Designing a minibinder for a Vogesella DUF192 protein

The surface this binder covers on its target, a DUF192 domain-containing protein from Vogesella, consists mostly of loops, with a short stretch of helix alongside. It mixes aromatic and aliphatic side chains with arginines and aspartates.

Target sequence: MLPILFALISATLYADTVASAPAAAMPSCSVRFDNGRTLTAVPLAASDEARSRGLSQREDVSSGMWFAFEQPQLLRFWMRDTWRPLSIGFIDAQGELFQIVDMTPMSLDVHQSSRPGVAALELPQGGFAALGVTPGQRVLLQDCHQVPDN

Starting binder, 78 residues: QYVDIASGDFFEELFRYLLEKYPDSPDLRRLRRDYRRAARRSRRAARRDPAARAAWNQQRESFLEQIQRLRRRLKREE

Predicted structure:
């Protein structure tokens, strides 16, 4: 849709265009790993409200979620009101997925990135292992667009 | 869920959760008291003064580091 989004593959730029209250029409993207694997239709959380809500209060978390941030910063996540087991991958400004952490449902333990990140990817727990993804691999967000909804 | 430590209720929710798990920790109760004292002192100034806001942000970061260090210790002692 937007050539700039494809050329820049930057969650920050896309976040600026869709930073409105979250609704059923969250943007979605493909996530490509440098091992050749791709996830499709991954929701993009780029507003404050969408990032705070995350995958909480959902039984179906199979899509995962990509969290986008405007500036590199230490990223912190917890599992408040989150019913399903998740893993989180933290991603730096060079596109390296540098840390993967398993997170327990309903826990308020704070999981902090070990260094500044610009994005995080939540998957169902075990999802990174099933993709053969380990820390040190590169990841790209691409093909972002609004999901059509009734 | 992404956590914003500047959220007004983040530290209180975290302390409540940890004290439910470790009700007998005097170090945890002391840290919550220290946080609450610092928050009362700092929040009014931070609303009106950018330098005070930056200092309070740094202090909140320090509190989170201290809380996480204490949590790891308490978990090891289980």
């Amino acid at each position: 849709m937007l050539p700039i989004l494809f050329a820049l593959i930057s969650a920050t730029l896309y976040a600026d265009t869709v930073a409105s209250a979250p609704a059923a029409a969250m943007p979605s993207c493909s996530v490509r790993f440098d091992n050749g694997r791709t996830l499709t239709a991954v929701p993009l959380a780029a507003s404050d409200e969408a990032r705070s809500r995350g995958l909480s209060q959902r039984e179906d978390v199979s899509s995962g979620m990509w969290f986008a941030f405007e500036q590199p910063q230490l990223l912190r996540f917890w599992m408040r009101d989150t019913w399903r087991p998740l893993s989180i991958g933290f991603i730096d400004a060079q596109g390296e997925l540098f840390q993967i952490v398993d997170m327990t449902p309903m826990s308020l333990d704070v999981h902090q990135s070990s260094r500044p990140g610009v994005a995080a990817l939540e998957l169902p727990q075990g999802g990174f292992a099933a993709l053969g993804v380990t820390p040190g691999q590169r990841v790209l967000l691409q093909d972002c667009h609004q999901v059509p909804d009734n | 869920q992404y956590v914003d430590i500047a959220s007004g209720d983040f530290f209180e929710e975290l302390f409540r959760y940890l004290l439910e798990k470790y009700p007998d920790s005097p170090d945890l109760r002391r840290l919550r008291r220290d946080y609450r004292r610092a928050a009362r002192r700092s929040r009014r100034a931070a609303r009106r003064d950018p330098a005070a806001r930056a200092a309070w942000n740094q202090q909140r970061e320090s509190f989170l580091e201290q809380i996480q260090r204490l949590r790891r210790r308490l978990k090891r002692e289980e």

At the start, the binder's first three residues form backbone hydrogen bonds with target Trp78, Arg51 and Arg76. Binder helix 1 lies against target Trp78, Arg80 and Leu108, while helix 3 meets target Arg76, Asp109 and Val110. All structures and outcomes here come from computation rather than measurement. Each round makes substitutions in the baseline, the best design so far, and is judged against it.

1. Does the Gln1Asp and Leu64His variant improve binding to the target? Prediction: No, it is a large regression. In the baseline, binder Gln1 hydrogen-bonds to target Ser52, Ser56 and Trp78, and Leu64 in helix 3 rests against target Arg76. The variant cannot be placed reliably on the target, so its contacts are unknown, and neither substitution can be blamed alone.

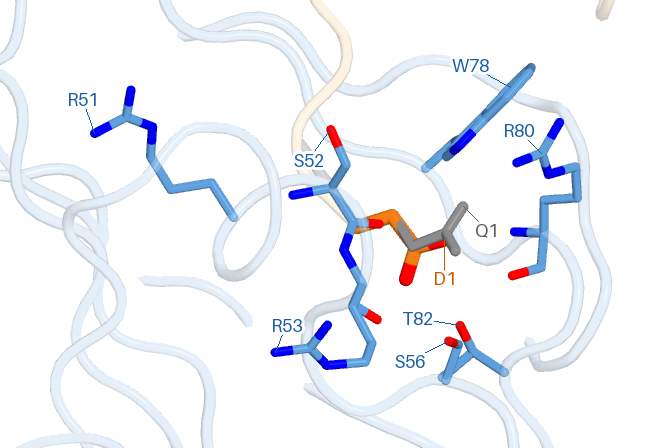
Gln1Asp near target Ser52, Ser56 and Trp78, with the old side chain gray, the new one orange and target residues blue. In every panel, a dashed line is a polar contact in that particular model; a bond that most other predictions lack is treated as absent in the text.

2. Is this binder improved by Val3Glu with Phe10Gln? Prediction: It appears not; modelled binding worsens sharply. Binder Val3 nestles against target Arg76, Phe77 and Trp78, while Phe10 in helix 1 covers target Trp78 and Val110. With both made polar, no dependable binding arrangement emerges, which suggests that this patch needs nonpolar partners.

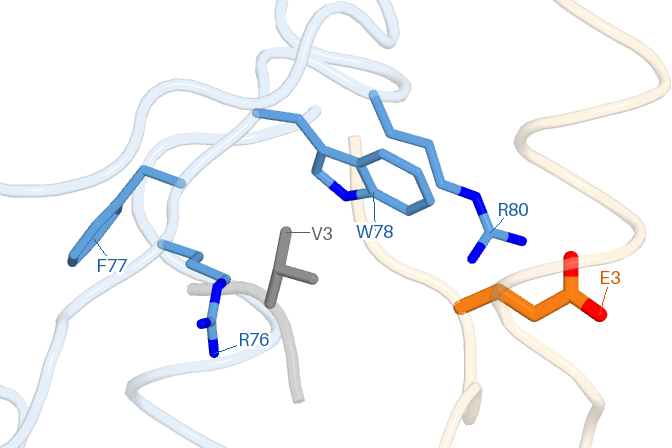
Val3Glu, with the variant laid onto the earlier pose, beside target Arg76, Phe77 and Trp78.

3. Is Tyr17Arg an upgrade? Prediction: Yes, an upgrade, and it becomes the baseline. The tyrosine in binder helix 1 hydrogen-bonds to target Ser107 and touches Leu108. Arginine keeps the Leu108 contact, lies along target Arg80 and forms a salt bridge with target Asp81. Binder Leu14, Leu18 and Gln68 also gain contacts, while Gln1, Phe10 and Leu64 lose some. The gains apparently outweigh those losses and the nearby positive charge of Arg80.

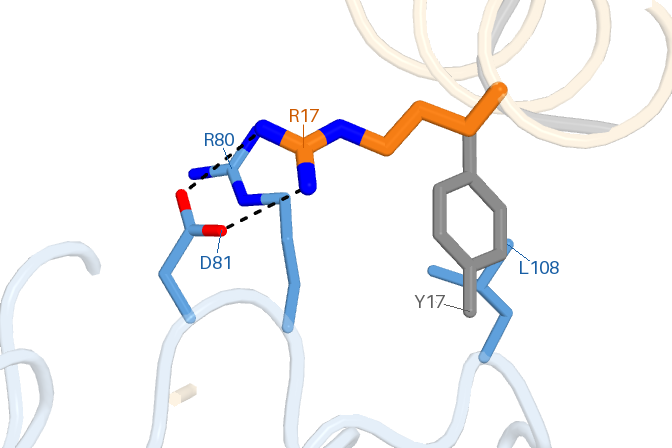
Tyr17Arg, with the old binder laid onto the new pose, beside target Arg80, Asp81 and Leu108.

4. Does Tyr2Phe represent an improvement in binding? Prediction: No; computed binding is about the same, and the baseline keeps tyrosine. Removing the hydroxyl from this binder loop residue costs a hydrogen bond to target Gln73. The ring still sits against target Arg51, Phe69 and Phe77 and now reaches Leu75, so the hydroxyl seems dispensable.

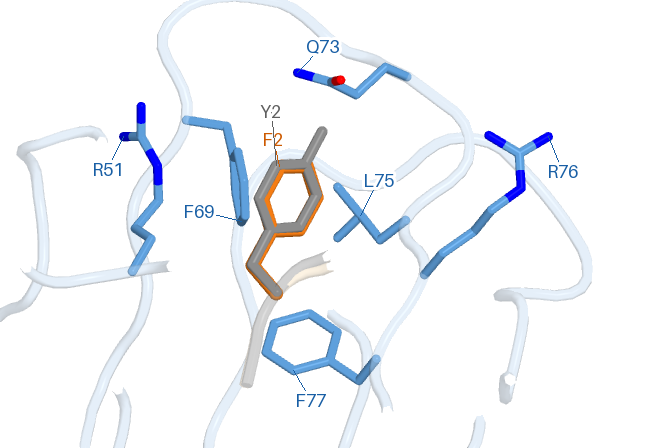
Tyr2Phe among target Arg51, Phe69, Gln73, Leu75 and Phe77.

5. Is the binder improved by Arg17Val? Prediction: It appears not; expected binding weakens. Valine only grazes target Leu108 and gives up the contacts with target Arg80 and Asp81. Binder Leu14 and Leu18 also come away from Leu108. Arginine's reach and charge probably both matter here.

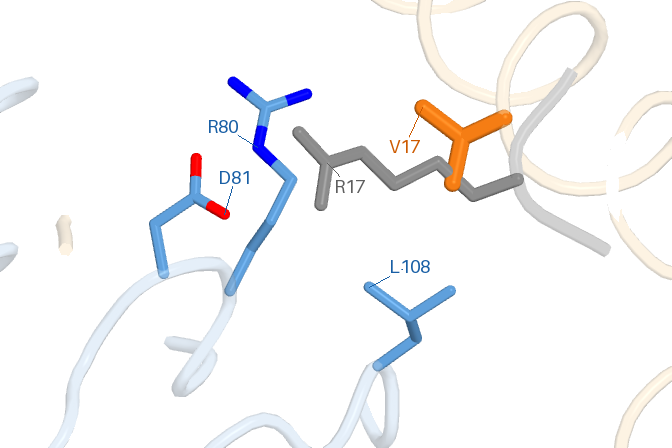
Arg17Val facing target Arg80, Asp81 and Leu108.

6. Is Tyr2Asp with Glu61Trp an upgrade? Prediction: No, a downgrade. Binder Asp2 keeps the backbone hydrogen bond to target Arg51 and adds a salt bridge, but puts a charge beside target Phe69 and Phe77. In helix 3, Trp61 leans on target Arg76 where glutamate paired with its charge. Binder Glu13 also loses its bridge to target Arg80. Either substitution could be responsible.

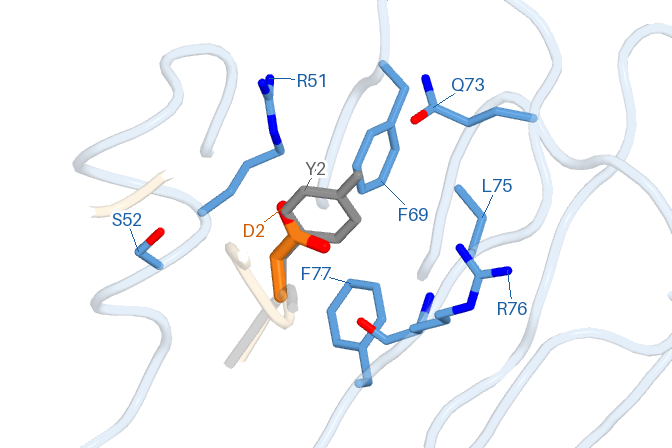
Tyr2Asp beside target Arg51, Phe69 and Phe77.

7. Do Gln1Ala and Gln68Phe together improve binding? Prediction: No, they bring a large regression. Binder Ala1 retains the backbone pairing with target Trp78 but loses glutamine's contacts with target Ser52, Ser56 and Arg80. In helix 3, Phe68 still touches target Val110 but cannot hydrogen-bond to the backbone of target Leu108. At least one of these glutamines seems important.

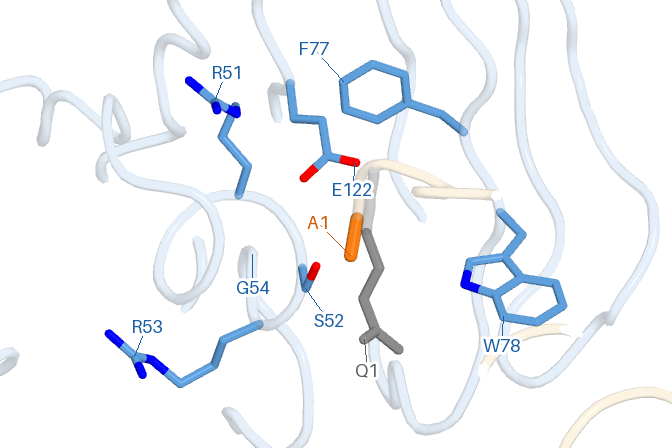
Gln1Ala near target Ser52, Trp78 and Glu122.

8. Is the design improved by Asn57Gln? Prediction: It appears not; little changes. Asn57 in binder helix 3 has no lasting contact with the target, and the longer glutamine merely brushes target Arg76. Binder Gln68 loses its hydrogen bond to target Leu108 at no evident cost, so that bond alone may not be decisive.

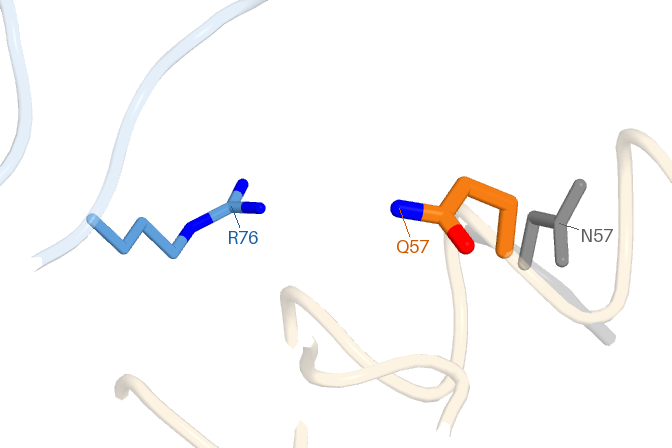
Asn57Gln with target Arg76.

9. Is Glu13His an upgrade? Prediction: No, a steep downgrade. Glu13 in binder helix 1 forms a salt bridge with target Arg80. Histidine hydrogen-bonds to that arginine and touches target Trp78, while binder Arg17 slips off target Leu108. The likely lesson is that a mostly neutral ring cannot replace a negative charge here, especially with binder Arg17 also close to Arg80.

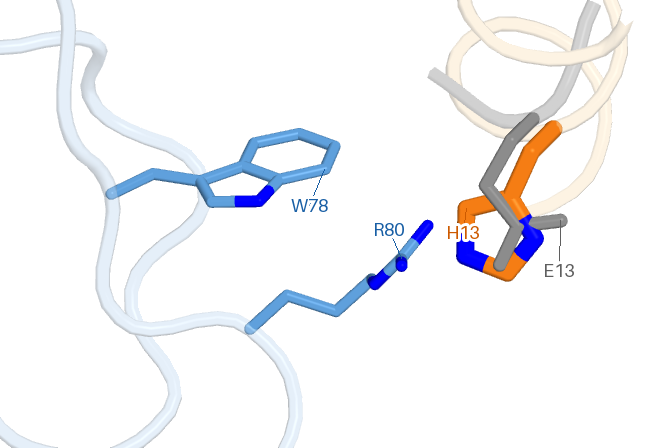
Glu13His beside target Trp78 and Arg80.

10. Does Asn57Asp improve binding to the target? Prediction: No; modelled binding is neither better nor worse. Neither side chain makes steady contact from this spot on binder helix 3, so the added charge presumably has no partner on the target.

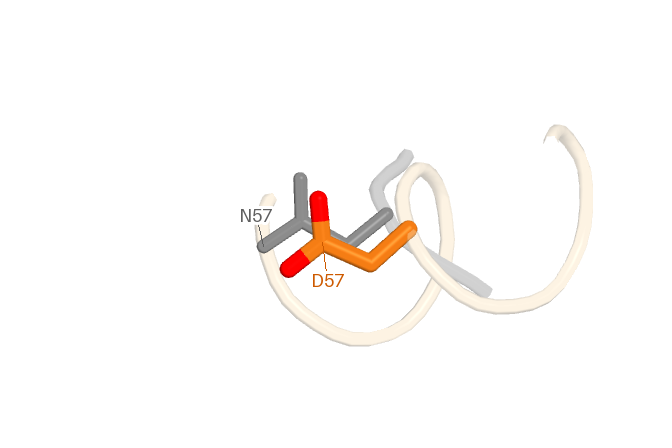
Asn57Asp, with no target residue close enough to be drawn.

11. Is this binder improved by Val3Asp? Prediction: It appears not; computed binding is far worse. Valine's fit against target Arg76, Phe77 and Trp78 gives way to a complex that cannot be modelled with confidence. Unlike round 2, this isolates binder position 3. Despite the nearby arginine, burying a carboxylate against aromatic rings is probably too costly.

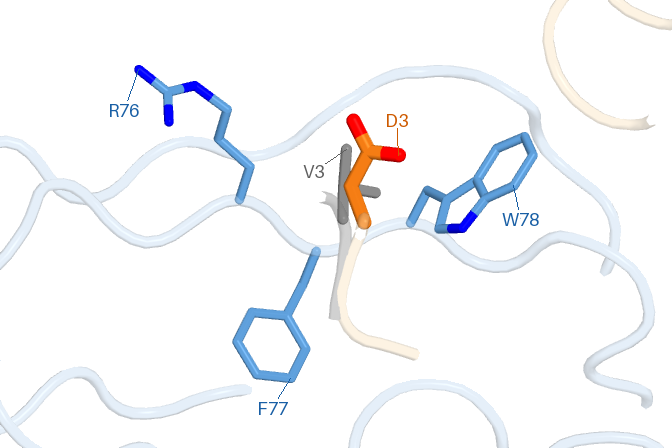
Val3Asp beside target Arg76, Phe77 and Trp78.

12. Is Tyr2Val with Arg17Asp an upgrade? Prediction: No, a downgrade. Binder Val2 still meets target Phe69 and Phe77 and adds Phe67, but loses the hydrogen bond to Gln73. Binder Asp17 pairs with target Arg80 while abandoning Asp81 and Leu108. The two effects cannot be separated, but a new salt bridge evidently does not guarantee a gain.

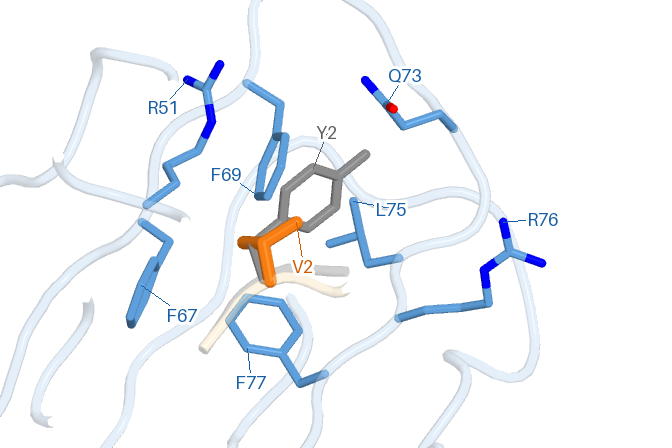
Tyr2Val among target Arg51, Phe67, Phe69 and Phe77.

13. Does the Glu61Asp and Gln68Asp variant bind better? Prediction: No, it is a large regression. Binder Asp61 preserves the salt bridge with target Arg76. Binder Asp68 loses the contacts with target Leu108 and Val110 and sits close to target Asp109. Repulsion between those aspartates is a plausible cause, though neither substitution is tested alone.

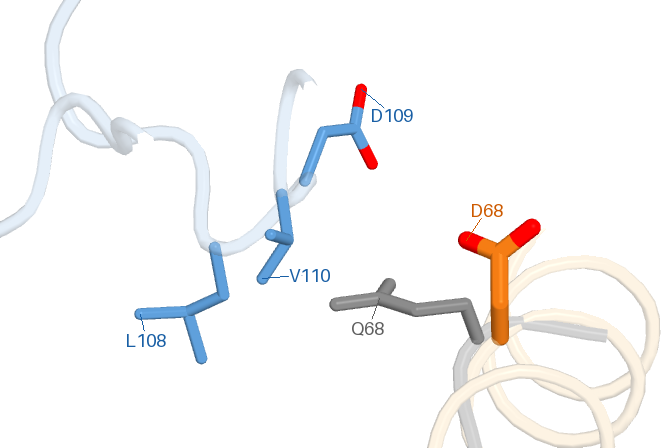
Gln68Asp facing target Leu108, Asp109 and Val110.

14. Is the binder improved by Arg60Ala with Arg71Phe? Prediction: It appears so, and both helix 3 substitutions enter the baseline. Position 60 has no steady target contact before or after. Phe71 gives up a salt bridge with target Asp109 but still lies against it and Leu108. Binder Gln68 gains a hydrogen bond to the backbone of target Val110, and binder Phe10 regains contact with that valine, though Leu14 leaves target Leu108. The helix may sit better on this loop, but the credit belongs to the pair.

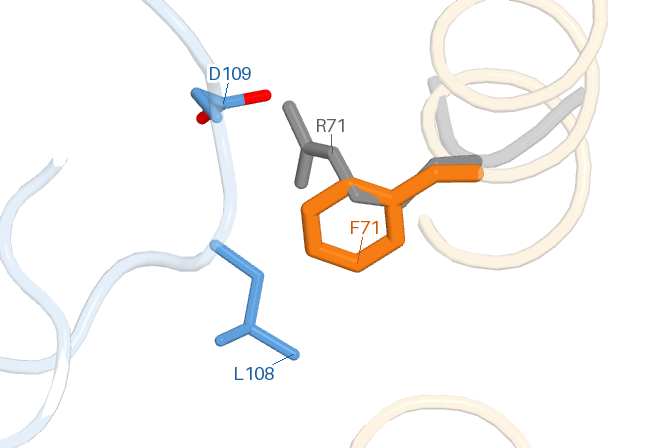
Arg71Phe beside target Leu108 and Asp109.

15. Is Gln66Arg an upgrade? Prediction: No, more of a sidegrade, and glutamine stays. This position on binder helix 3 does not engage the target with either side chain, which probably explains why the extra positive charge makes so little difference.

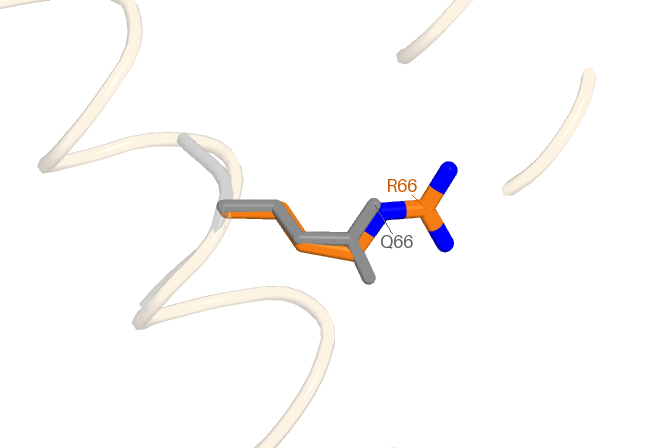
Gln66Arg, with no target residue near enough to show.

16. Does Leu64Glu represent an improvement in binding? Prediction: No, a severe regression. Leu64 in binder helix 3 now rests on target Val110, and glutamate touches the same residue, so the contacts alone do not explain the drop. One possibility is that the carboxylate sheds water to lie against a nonpolar partner and gets little in return.

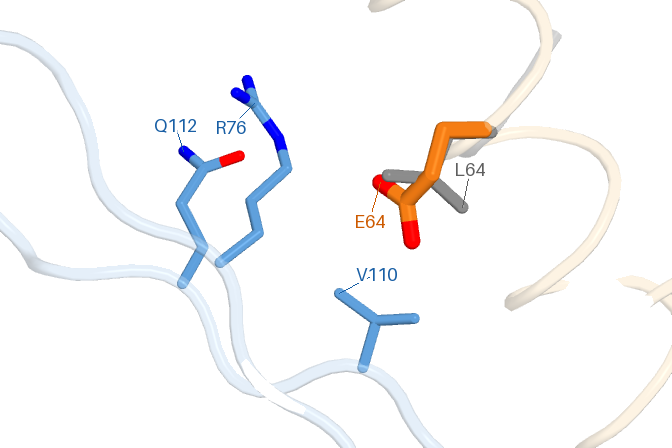
Leu64Glu near target Arg76, Val110 and Gln112.

17. Is the design improved by Tyr2Thr with Ile5Thr? Prediction: It appears not; expected binding worsens. Binder Thr2 keeps contact with target Arg51, Phe69 and Phe77 but loses the bond to Gln73. Further along the binder loop, Thr5 scarcely reaches target Arg76, which isoleucine presses against. Smaller, more polar side chains probably cover this surface less well, although their separate effects are unknown.

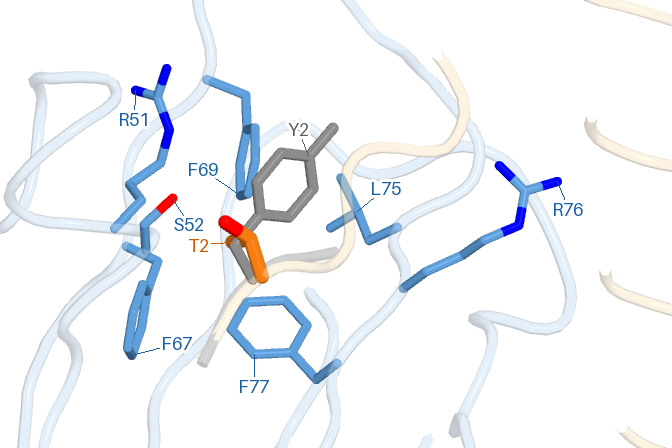
Tyr2Thr among target Arg51, Phe69 and Phe77.

18. Is Glu13Leu with Gln68Phe an upgrade? Prediction: No, a major downgrade. In the baseline, binder Glu13 pairs with target Arg80, and binder Gln68 hydrogen-bonds to the backbone of target Leu108 and Val110. Neither replacement can make such bonds, and the variant finds no trustworthy position on the target. This fits rounds 7 and 9 without showing which loss matters more.

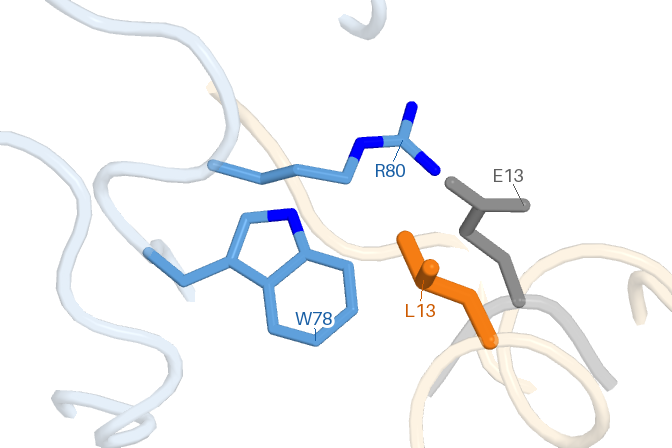
Glu13Leu beside target Trp78 and Arg80.

19. Does Ile5Leu improve binding to the target? Prediction: No; computed binding is essentially level, and isoleucine stays. Both side chains lie against target Arg76 from the binder's opening loop, suggesting that nonpolar bulk matters more here than where the chain branches.

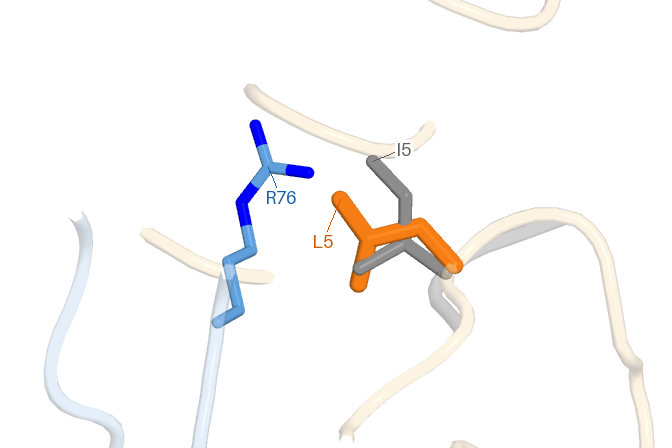
Ile5Leu beside target Arg76.

The best design overall is the baseline from round 14, carrying Tyr17Arg, Arg60Ala and Arg71Phe. It is predicted to be far better than the start, and its interface is modelled with confidence.

Final binder: QYVDIASGDFFEELFRRLLEKYPDSPDLRRLRRDYRRAARRSRRAARRDPAARAAWNQQAESFLEQIQRLFRRLKREE

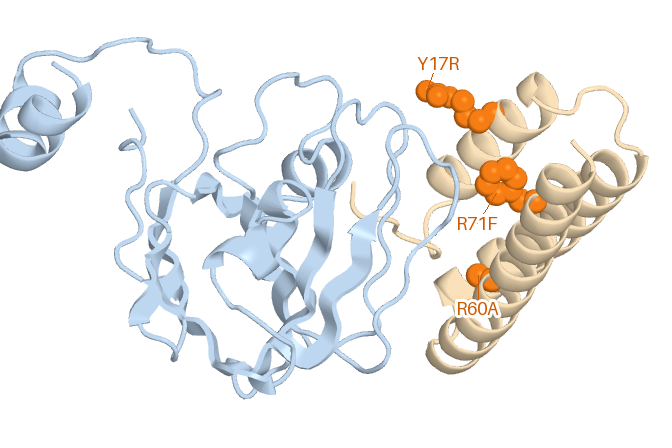
The final complex, with the target pale blue, the binder pale orange and side chains that differ from the start as orange spheres.

For this target, the predictions favor a binder whose opening loop pairs its backbone with target Arg51, Arg76 and Trp78. That loop does best with glutamine at position 1, an aromatic ring at 2, nonpolar valine at 3, and isoleucine or leucine at 5, although the losses at 1, 2 and 5 all come from paired substitutions.

On binder helix 1, they favor Glu13 opposite target Arg80 and a long, positive Arg17 reaching target Asp81, with Phe10, Leu14 and Leu18 covering target Trp78, Leu108 and Val110. On helix 3, the favored design has nonpolar Leu64 on target Val110, Gln68 hydrogen-bonding to the target backbone, and Phe71, introduced with Ala60, against target Leu108 and Asp109. Binder Glu61 and Lys75 add salt bridges to target Arg76 and Asp109, respectively.

The predictions argue against acidic side chains at binder positions 3 and 64, removing the charge at 13, short side chains at 17 and, less directly, replacing Gln68. The substitutions tried at 57 and 66, which lie at or beyond the edge of the interface, offer no predicted gain.